# Antibody recognition of a VRR-NUC domain-containing protein

The target was a bacterial VRR-NUC domain-containing protein.

Target sequence: MTEQKIQKRILRFLKDIGAYPAKIVTGNRAGIPDILACVNGRFVAIEVKVPGKEATKLQDLHLQRIKEAGGVAFVAHGADEVREALMKAGLI

Starting heavy and light variable domains, each numbered sequentially: VH: QVQLQESGPELVKPGASVKISCKASGYTLTDDAISWVKQSNGKSLEWIGIIFPTADSTNYNQKFKGKATLTVDQASSTAYMQLNSLTSEDSAVYYCVRGIKSLFALAYWGQGTTLTVSS VL: DIVLTQSPSSIYASLGERVTLTCKASQDIRSYLNWFQQKPGKSPKTLIYRSSNLMDGVPSRFSGGGSGQDYSLTISSLEFEDIGIYYCLQDLIAPLTFGGGTRLEIK

All structures and binding effects described here were computed, not measured.

## The light-chain loops and their heavy-chain neighbours

The first candidate combined light A94->S and L96->F, and predicted binding was essentially unchanged. Both original residues had only grazed the target. S94 and F96 now rested against target M87, and S94 made a backbone-to-backbone hydrogen bond with target I92. The contacts did not explain why closer packing brought no benefit, and the starting design remained the running best.

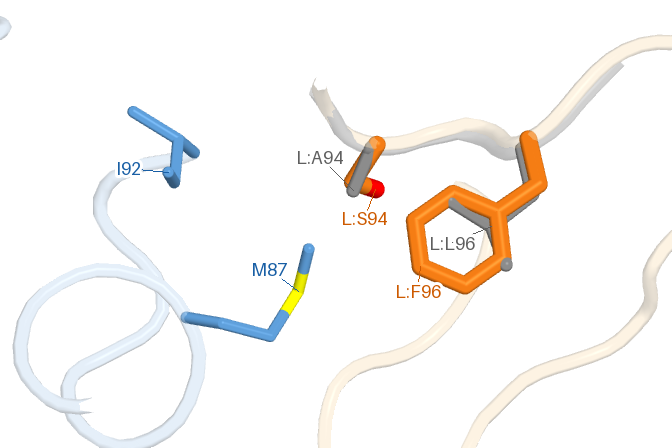
Light A94->S and L96->F beside target M87 and I92, with old side chains gray, new ones orange and target residues blue. Each close-up shows one of several predicted models, with close polar atoms joined by dashes; some don't hold up in repeat predictions, and the text doesn't count them.

Heavy S102->K with light R30->Y left predicted affinity about level, and neither was kept. S102 had hydrogen-bonded to target E84, whereas the lysine merely brushed target R83. Light R30 had formed a salt bridge with target D16 but lay near the like charge of target R12. Tyrosine removed that repulsion and hydrogen-bonded to D16 instead, so gains and losses may have cancelled.

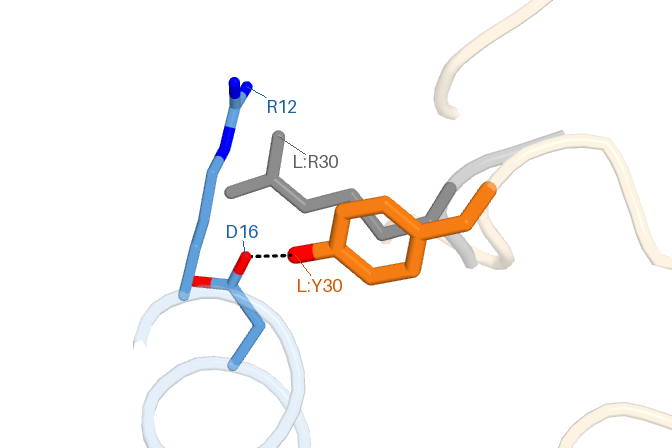
Light R30->Y beside target R12 and D16.

Pairing light R30->Y with light D91->N was predicted to strengthen binding, and this candidate became the running best. Y30 hydrogen-bonded to target D16 and also packed against target F13. N91 gave up the aspartate's salt bridge with target R83 but kept its backbone hydrogen bond. Elsewhere, heavy F104 met target K88, while heavy I50 and N59 lost contacts with target M87. An aromatic ring plausibly suited the surface around F13, although neither substitution could be credited alone.

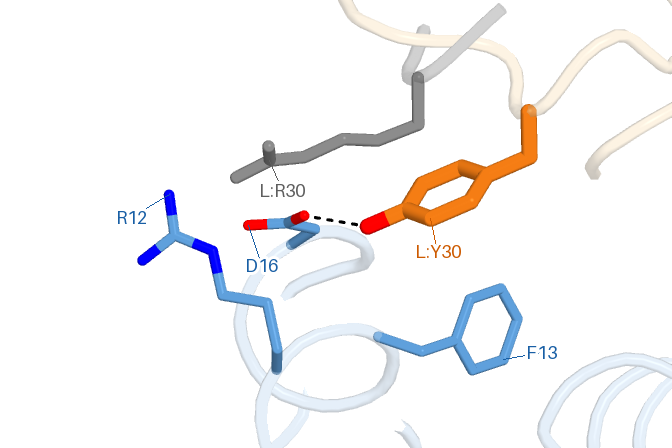
Light R30->Y beside target R12, F13 and D16.

Light Y32->F brought a large predicted loss. The tyrosine had hydrogen-bonded to target D80 while lying against target R83, and without it the antibody could not be placed reliably. Since phenylalanine lacks only the hydroxyl, the bond to D80 was probably an important anchor.

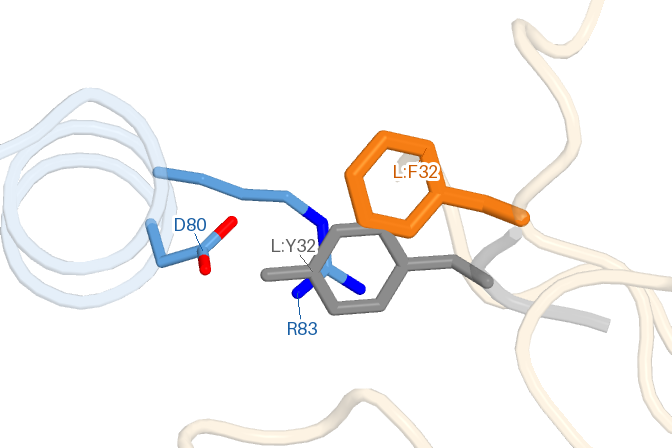
Light Y32->F beside target D80 and R83.

With light A94->Y, predicted affinity fell sharply. In the running best, the alanine's backbone hydrogen-bonded to that of target I92, the last residue of the chain. The candidate gave no trustworthy binding geometry, perhaps because a bulky ring could not fit where the backbones approached so closely.

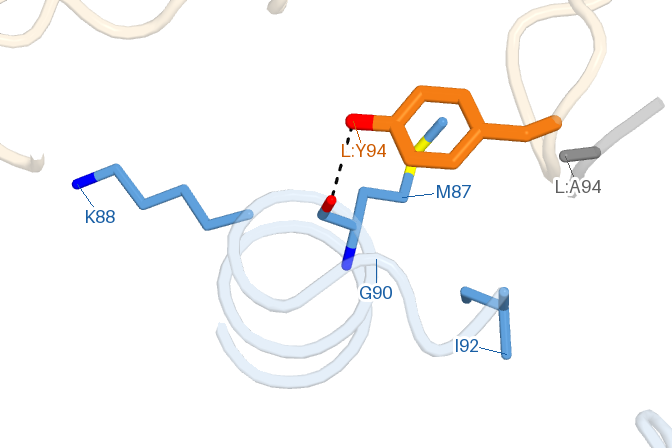
Light A94->Y beside target M87, K88, G90 and I92.

Heavy L103->I together with light Y32->R greatly reduced predicted binding. L103 had bonded to target R83 through its backbone, and Y32 had engaged both target D80 and R83. No dependable pose emerged. Arginine could in principle have paired with D80, but it would also have put positive charge beside R83. The isoleucine's share of the loss was unknown.

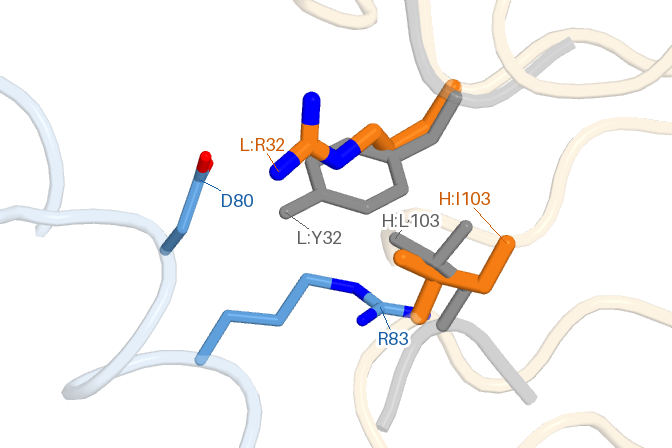
Light Y32->R and heavy L103->I, laid onto the earlier design's pose, beside target D80 and R83.

## Around the target's C-terminal helix and tail

Heavy S57->W was predicted to weaken binding. The serine had hydrogen-bonded to the backbone of target K88, and the tryptophan left the antibody's position uncertain. A small hydroxyl-bearing side chain probably reached this helix end more easily than a large indole could.

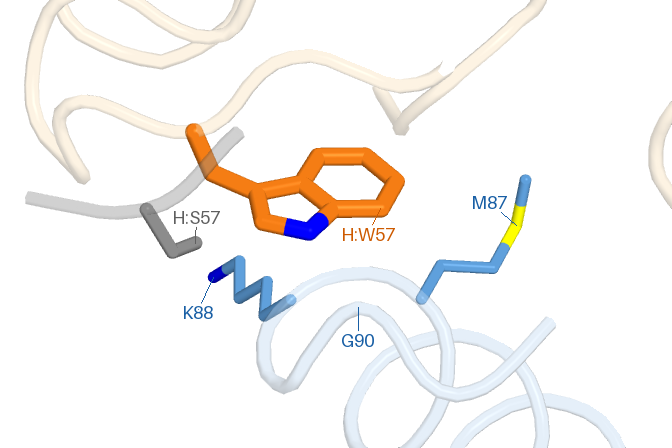
Heavy S57->W beside target M87, K88 and G90.

Light Y32->G and N91->G together produced a steep predicted loss, and the complex could no longer be modelled with confidence. Y32 had contacted target D80 and R83, and the backbone of N91 had bonded to R83. Glycine retains those backbone groups, but the pair removed the tyrosine's contacts and may have loosened both loops.

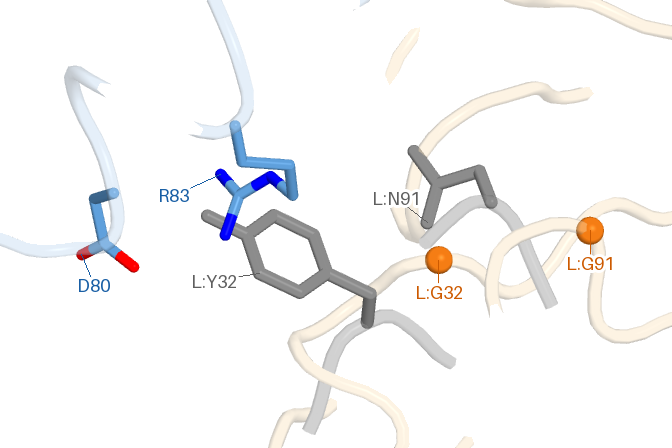
Light Y32->G and N91->G beside target D80 and R83.

Light A94->S and L96->F were tried again, now alongside light Y30 and N91. Predicted affinity rose greatly, and the candidate became the running best. S94 kept the backbone pairing with target I92 and added a side-chain hydrogen bond to that residue's backbone. F96 packed on target M87, where leucine had made no lasting contact, and the backbone of heavy S102 gained a bond to target R83. The same pair had been neutral in the starting design, suggesting that the intervening substitutions had positioned the loop to benefit from it.

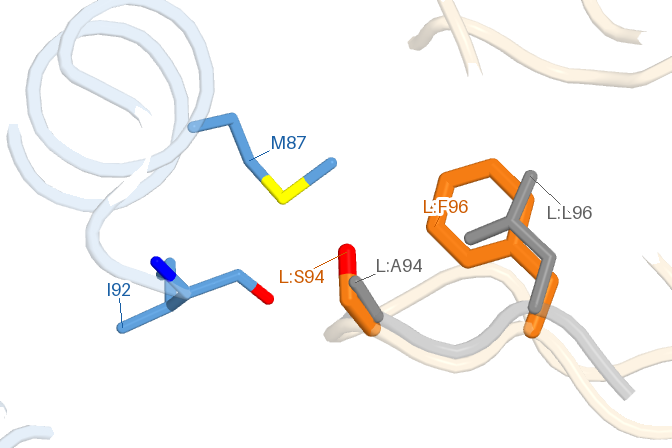
Light A94->S and L96->F beside target M87 and I92.

Light I93->F was predicted to weaken binding severely. Isoleucine had nestled against both target I17 and I92, whereas phenylalanine reached only I92. Light Y30 also lost target F13, and several heavy-chain contacts shifted. The ring apparently fitted this hydrophobic patch poorly and displaced the surrounding loops.

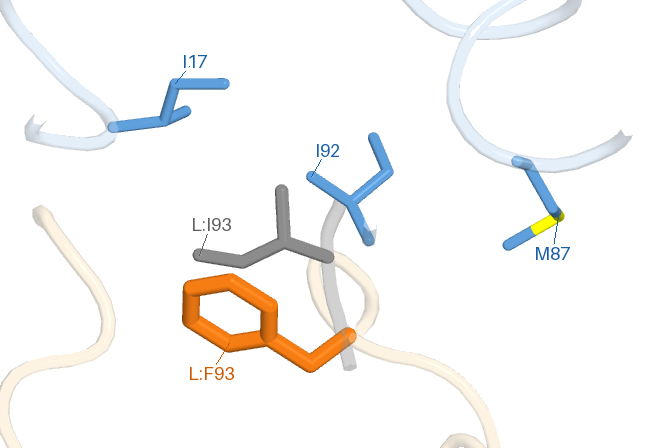
Light I93->F beside target I17, M87 and I92.

## The heavy-chain loops and the flanking light-chain tyrosines

Heavy L103->S gave a predicted gain and was carried into the running best. Serine preserved the backbone hydrogen bond to target R83, while neighbouring heavy S102 lost its own. No new contact explained the improvement. Possibly a small polar residue was easier to accommodate than leucine beside this charged surface.

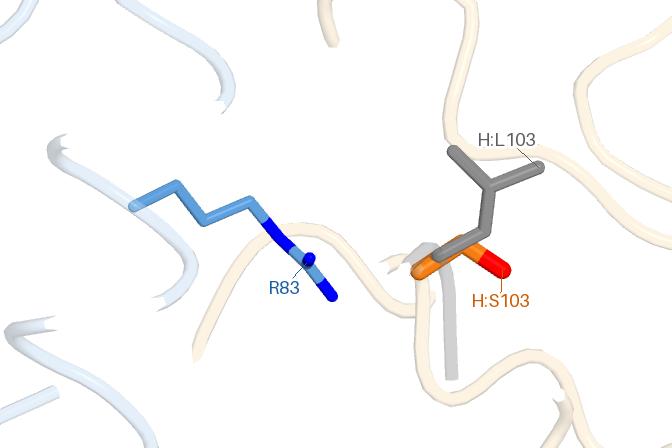
Heavy L103->S beside target R83.

Combining heavy F52->E with heavy S102->R sharply lowered predicted affinity. F52 had covered target M87 and K88, but the glutamate scarcely reached K88. R102 formed a salt bridge with target E84, which serine had only skimmed. The new ion pair apparently could not compensate for the lost aromatic packing.

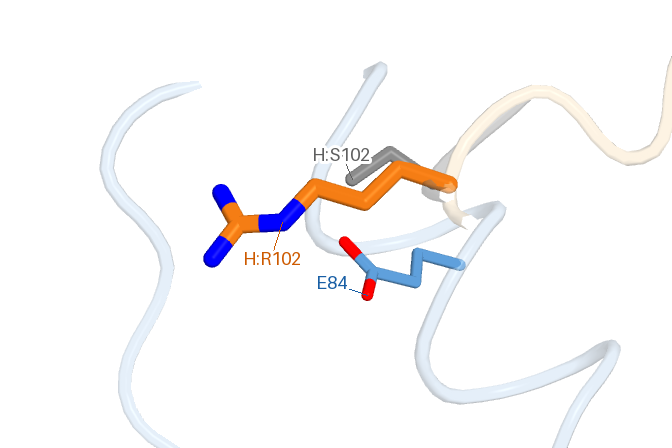
Heavy S102->R beside target E84.

Predicted binding was reduced by heavy F104->V. The phenylalanine had spanned target E84, M87 and K88, and valine made no persistent contact. Heavy S103 also lost its bond to target R83, although heavy S102 gained one to E84. Valine was hydrophobic but probably too short to reach the helix.

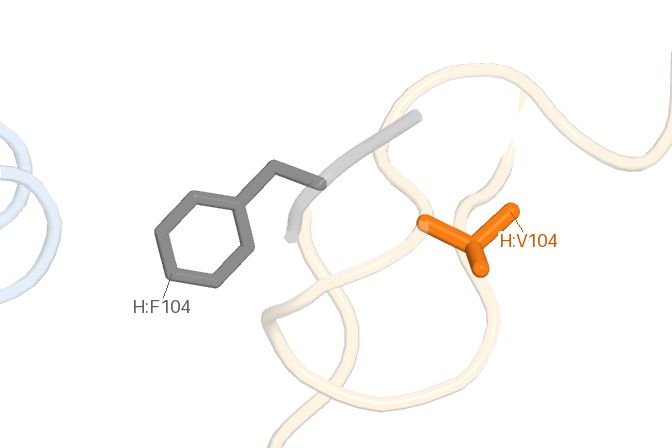
Heavy F104->V, with the old binder laid onto the new pose and no target residue near enough to be drawn.

Heavy S102->R alone left predicted binding about the same and was not adopted. Where serine had made only glancing contact, arginine formed salt bridges with target E81 and E84, but heavy F104 slipped off target M87. The lost packing, or the cost of stripping water from the charges, may have offset the bridges. This result also pointed to heavy F52->E as the likely cause of the earlier pair's loss.

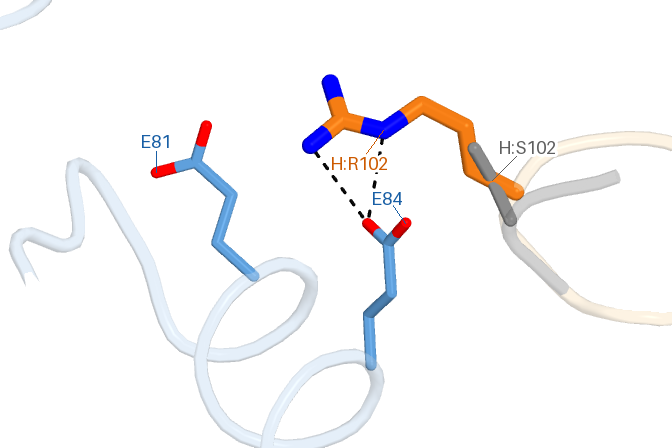
Heavy S102->R beside target E81 and E84.

Heavy N59->Q with light Y30->M led to a large predicted loss. N59 had lain loosely near target G90 and I92, and glutamine gained a hydrogen bond to the backbone of target M87. Methionine packed on target F13 and D16 but lacked tyrosine's hydrogen bond to D16. Light I93 also lost target I17, and light S94 lost its side-chain bond to I92. Either substitution could have disturbed this light-chain network.

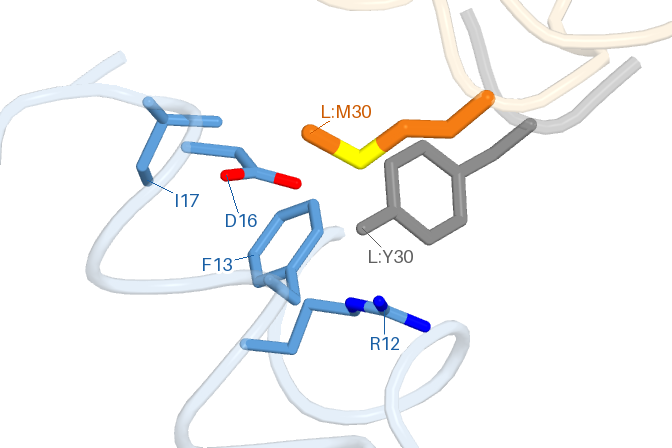
Light Y30->M beside target R12, F13, D16 and I17.

For heavy F52->P, predicted affinity fell. Proline kept none of the ring's packing on target M87 and K88, and heavy F104 drew away from target E84 and K88. As with glutamate, the loss suggested that this position needed a broad nonpolar face, though proline may also have distorted the loop.

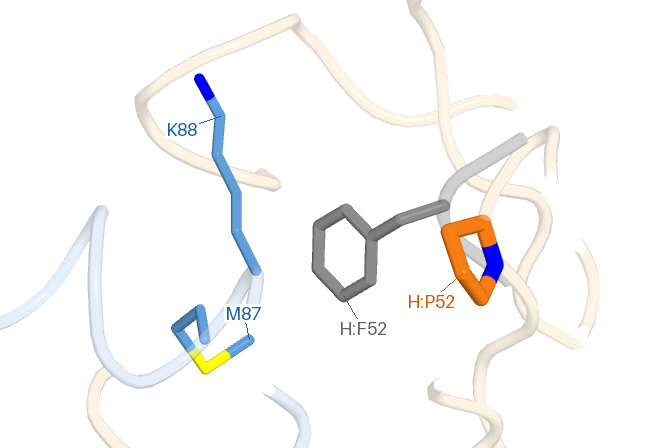
Heavy F52->P beside target M87 and K88.

Heavy S102->N with light Y32->S was predicted to weaken binding greatly, and no reliable arrangement of the complex was found. S102 had contributed little contact, whereas Y32 had held target D80 and R83. Serine offered a hydroxyl without tyrosine's reach or ring, making it the likelier cause, although the two effects were not separated.

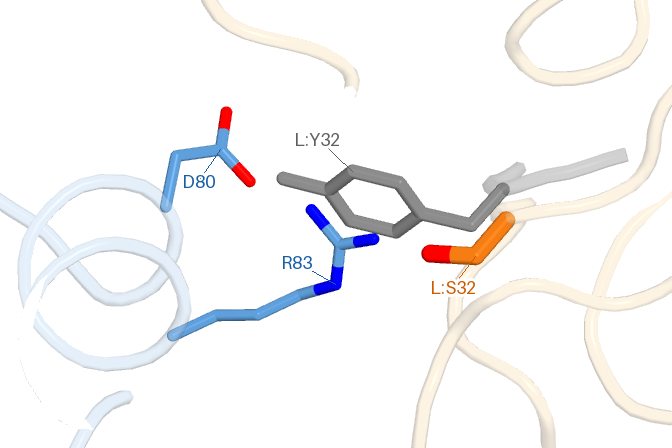
Light Y32->S beside target D80 and R83.

## What the target asks of a binder

The best design overall carried heavy L103->S and light R30->Y, D91->N, A94->S and L96->F. Its interface was modelled with confidence, and its predicted binding was greatly improved over the start.

Final sequences: VH: QVQLQESGPELVKPGASVKISCKASGYTLTDDAISWVKQSNGKSLEWIGIIFPTADSTNYNQKFKGKATLTVDQASSTAYMQLNSLTSEDSAVYYCVRGIKSSFALAYWGQGTTLTVSS VL: DIVLTQSPSSIYASLGERVTLTCKASQDIYSYLNWFQQKPGKSPKTLIYRSSNLMDGVPSRFSGGGSGQDYSLTISSLEFEDIGIYYCLQNLISPFTFGGGTRLEIK

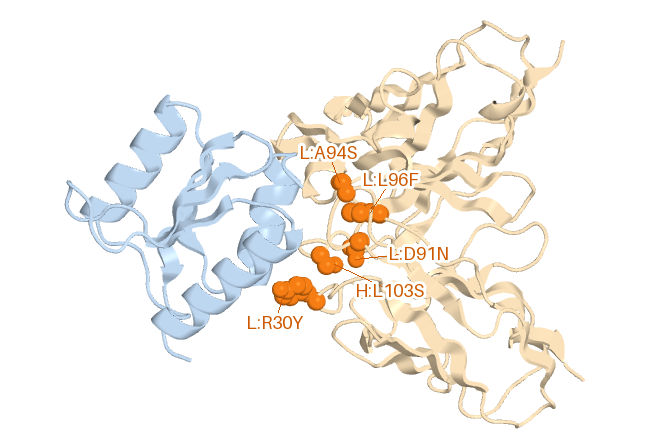
The final complex, with the target pale blue, the binder pale orange and side chains differing from the start as orange spheres.

The predictions favored aromatic packing around target M87, supplied by heavy F52 and F104 and light F96. Beside target D80 and R83 they favored tyrosine at light 32, accompanied by a salt bridge from light R50 to D80 and backbone bonds to R83 from light N91, light L92 and heavy S103. Light Y30 suited target F13 and D16 by combining a ring with a hydroxyl, and the branched aliphatic light I93 fitted target I17 and I92. Small serines were favored at heavy 57 and light 94, where they bonded to the target's backbone, and at heavy 103.

The predictions argued against bulky rings at heavy 57 and light 93 and 94, against removing the rings at heavy 52 and 104, and against every tested candidate lacking light Y32. Extra salt bridges from heavy 102 offered no predicted advantage, so close fit and well-placed hydrogen bonds appeared to matter more than added charge.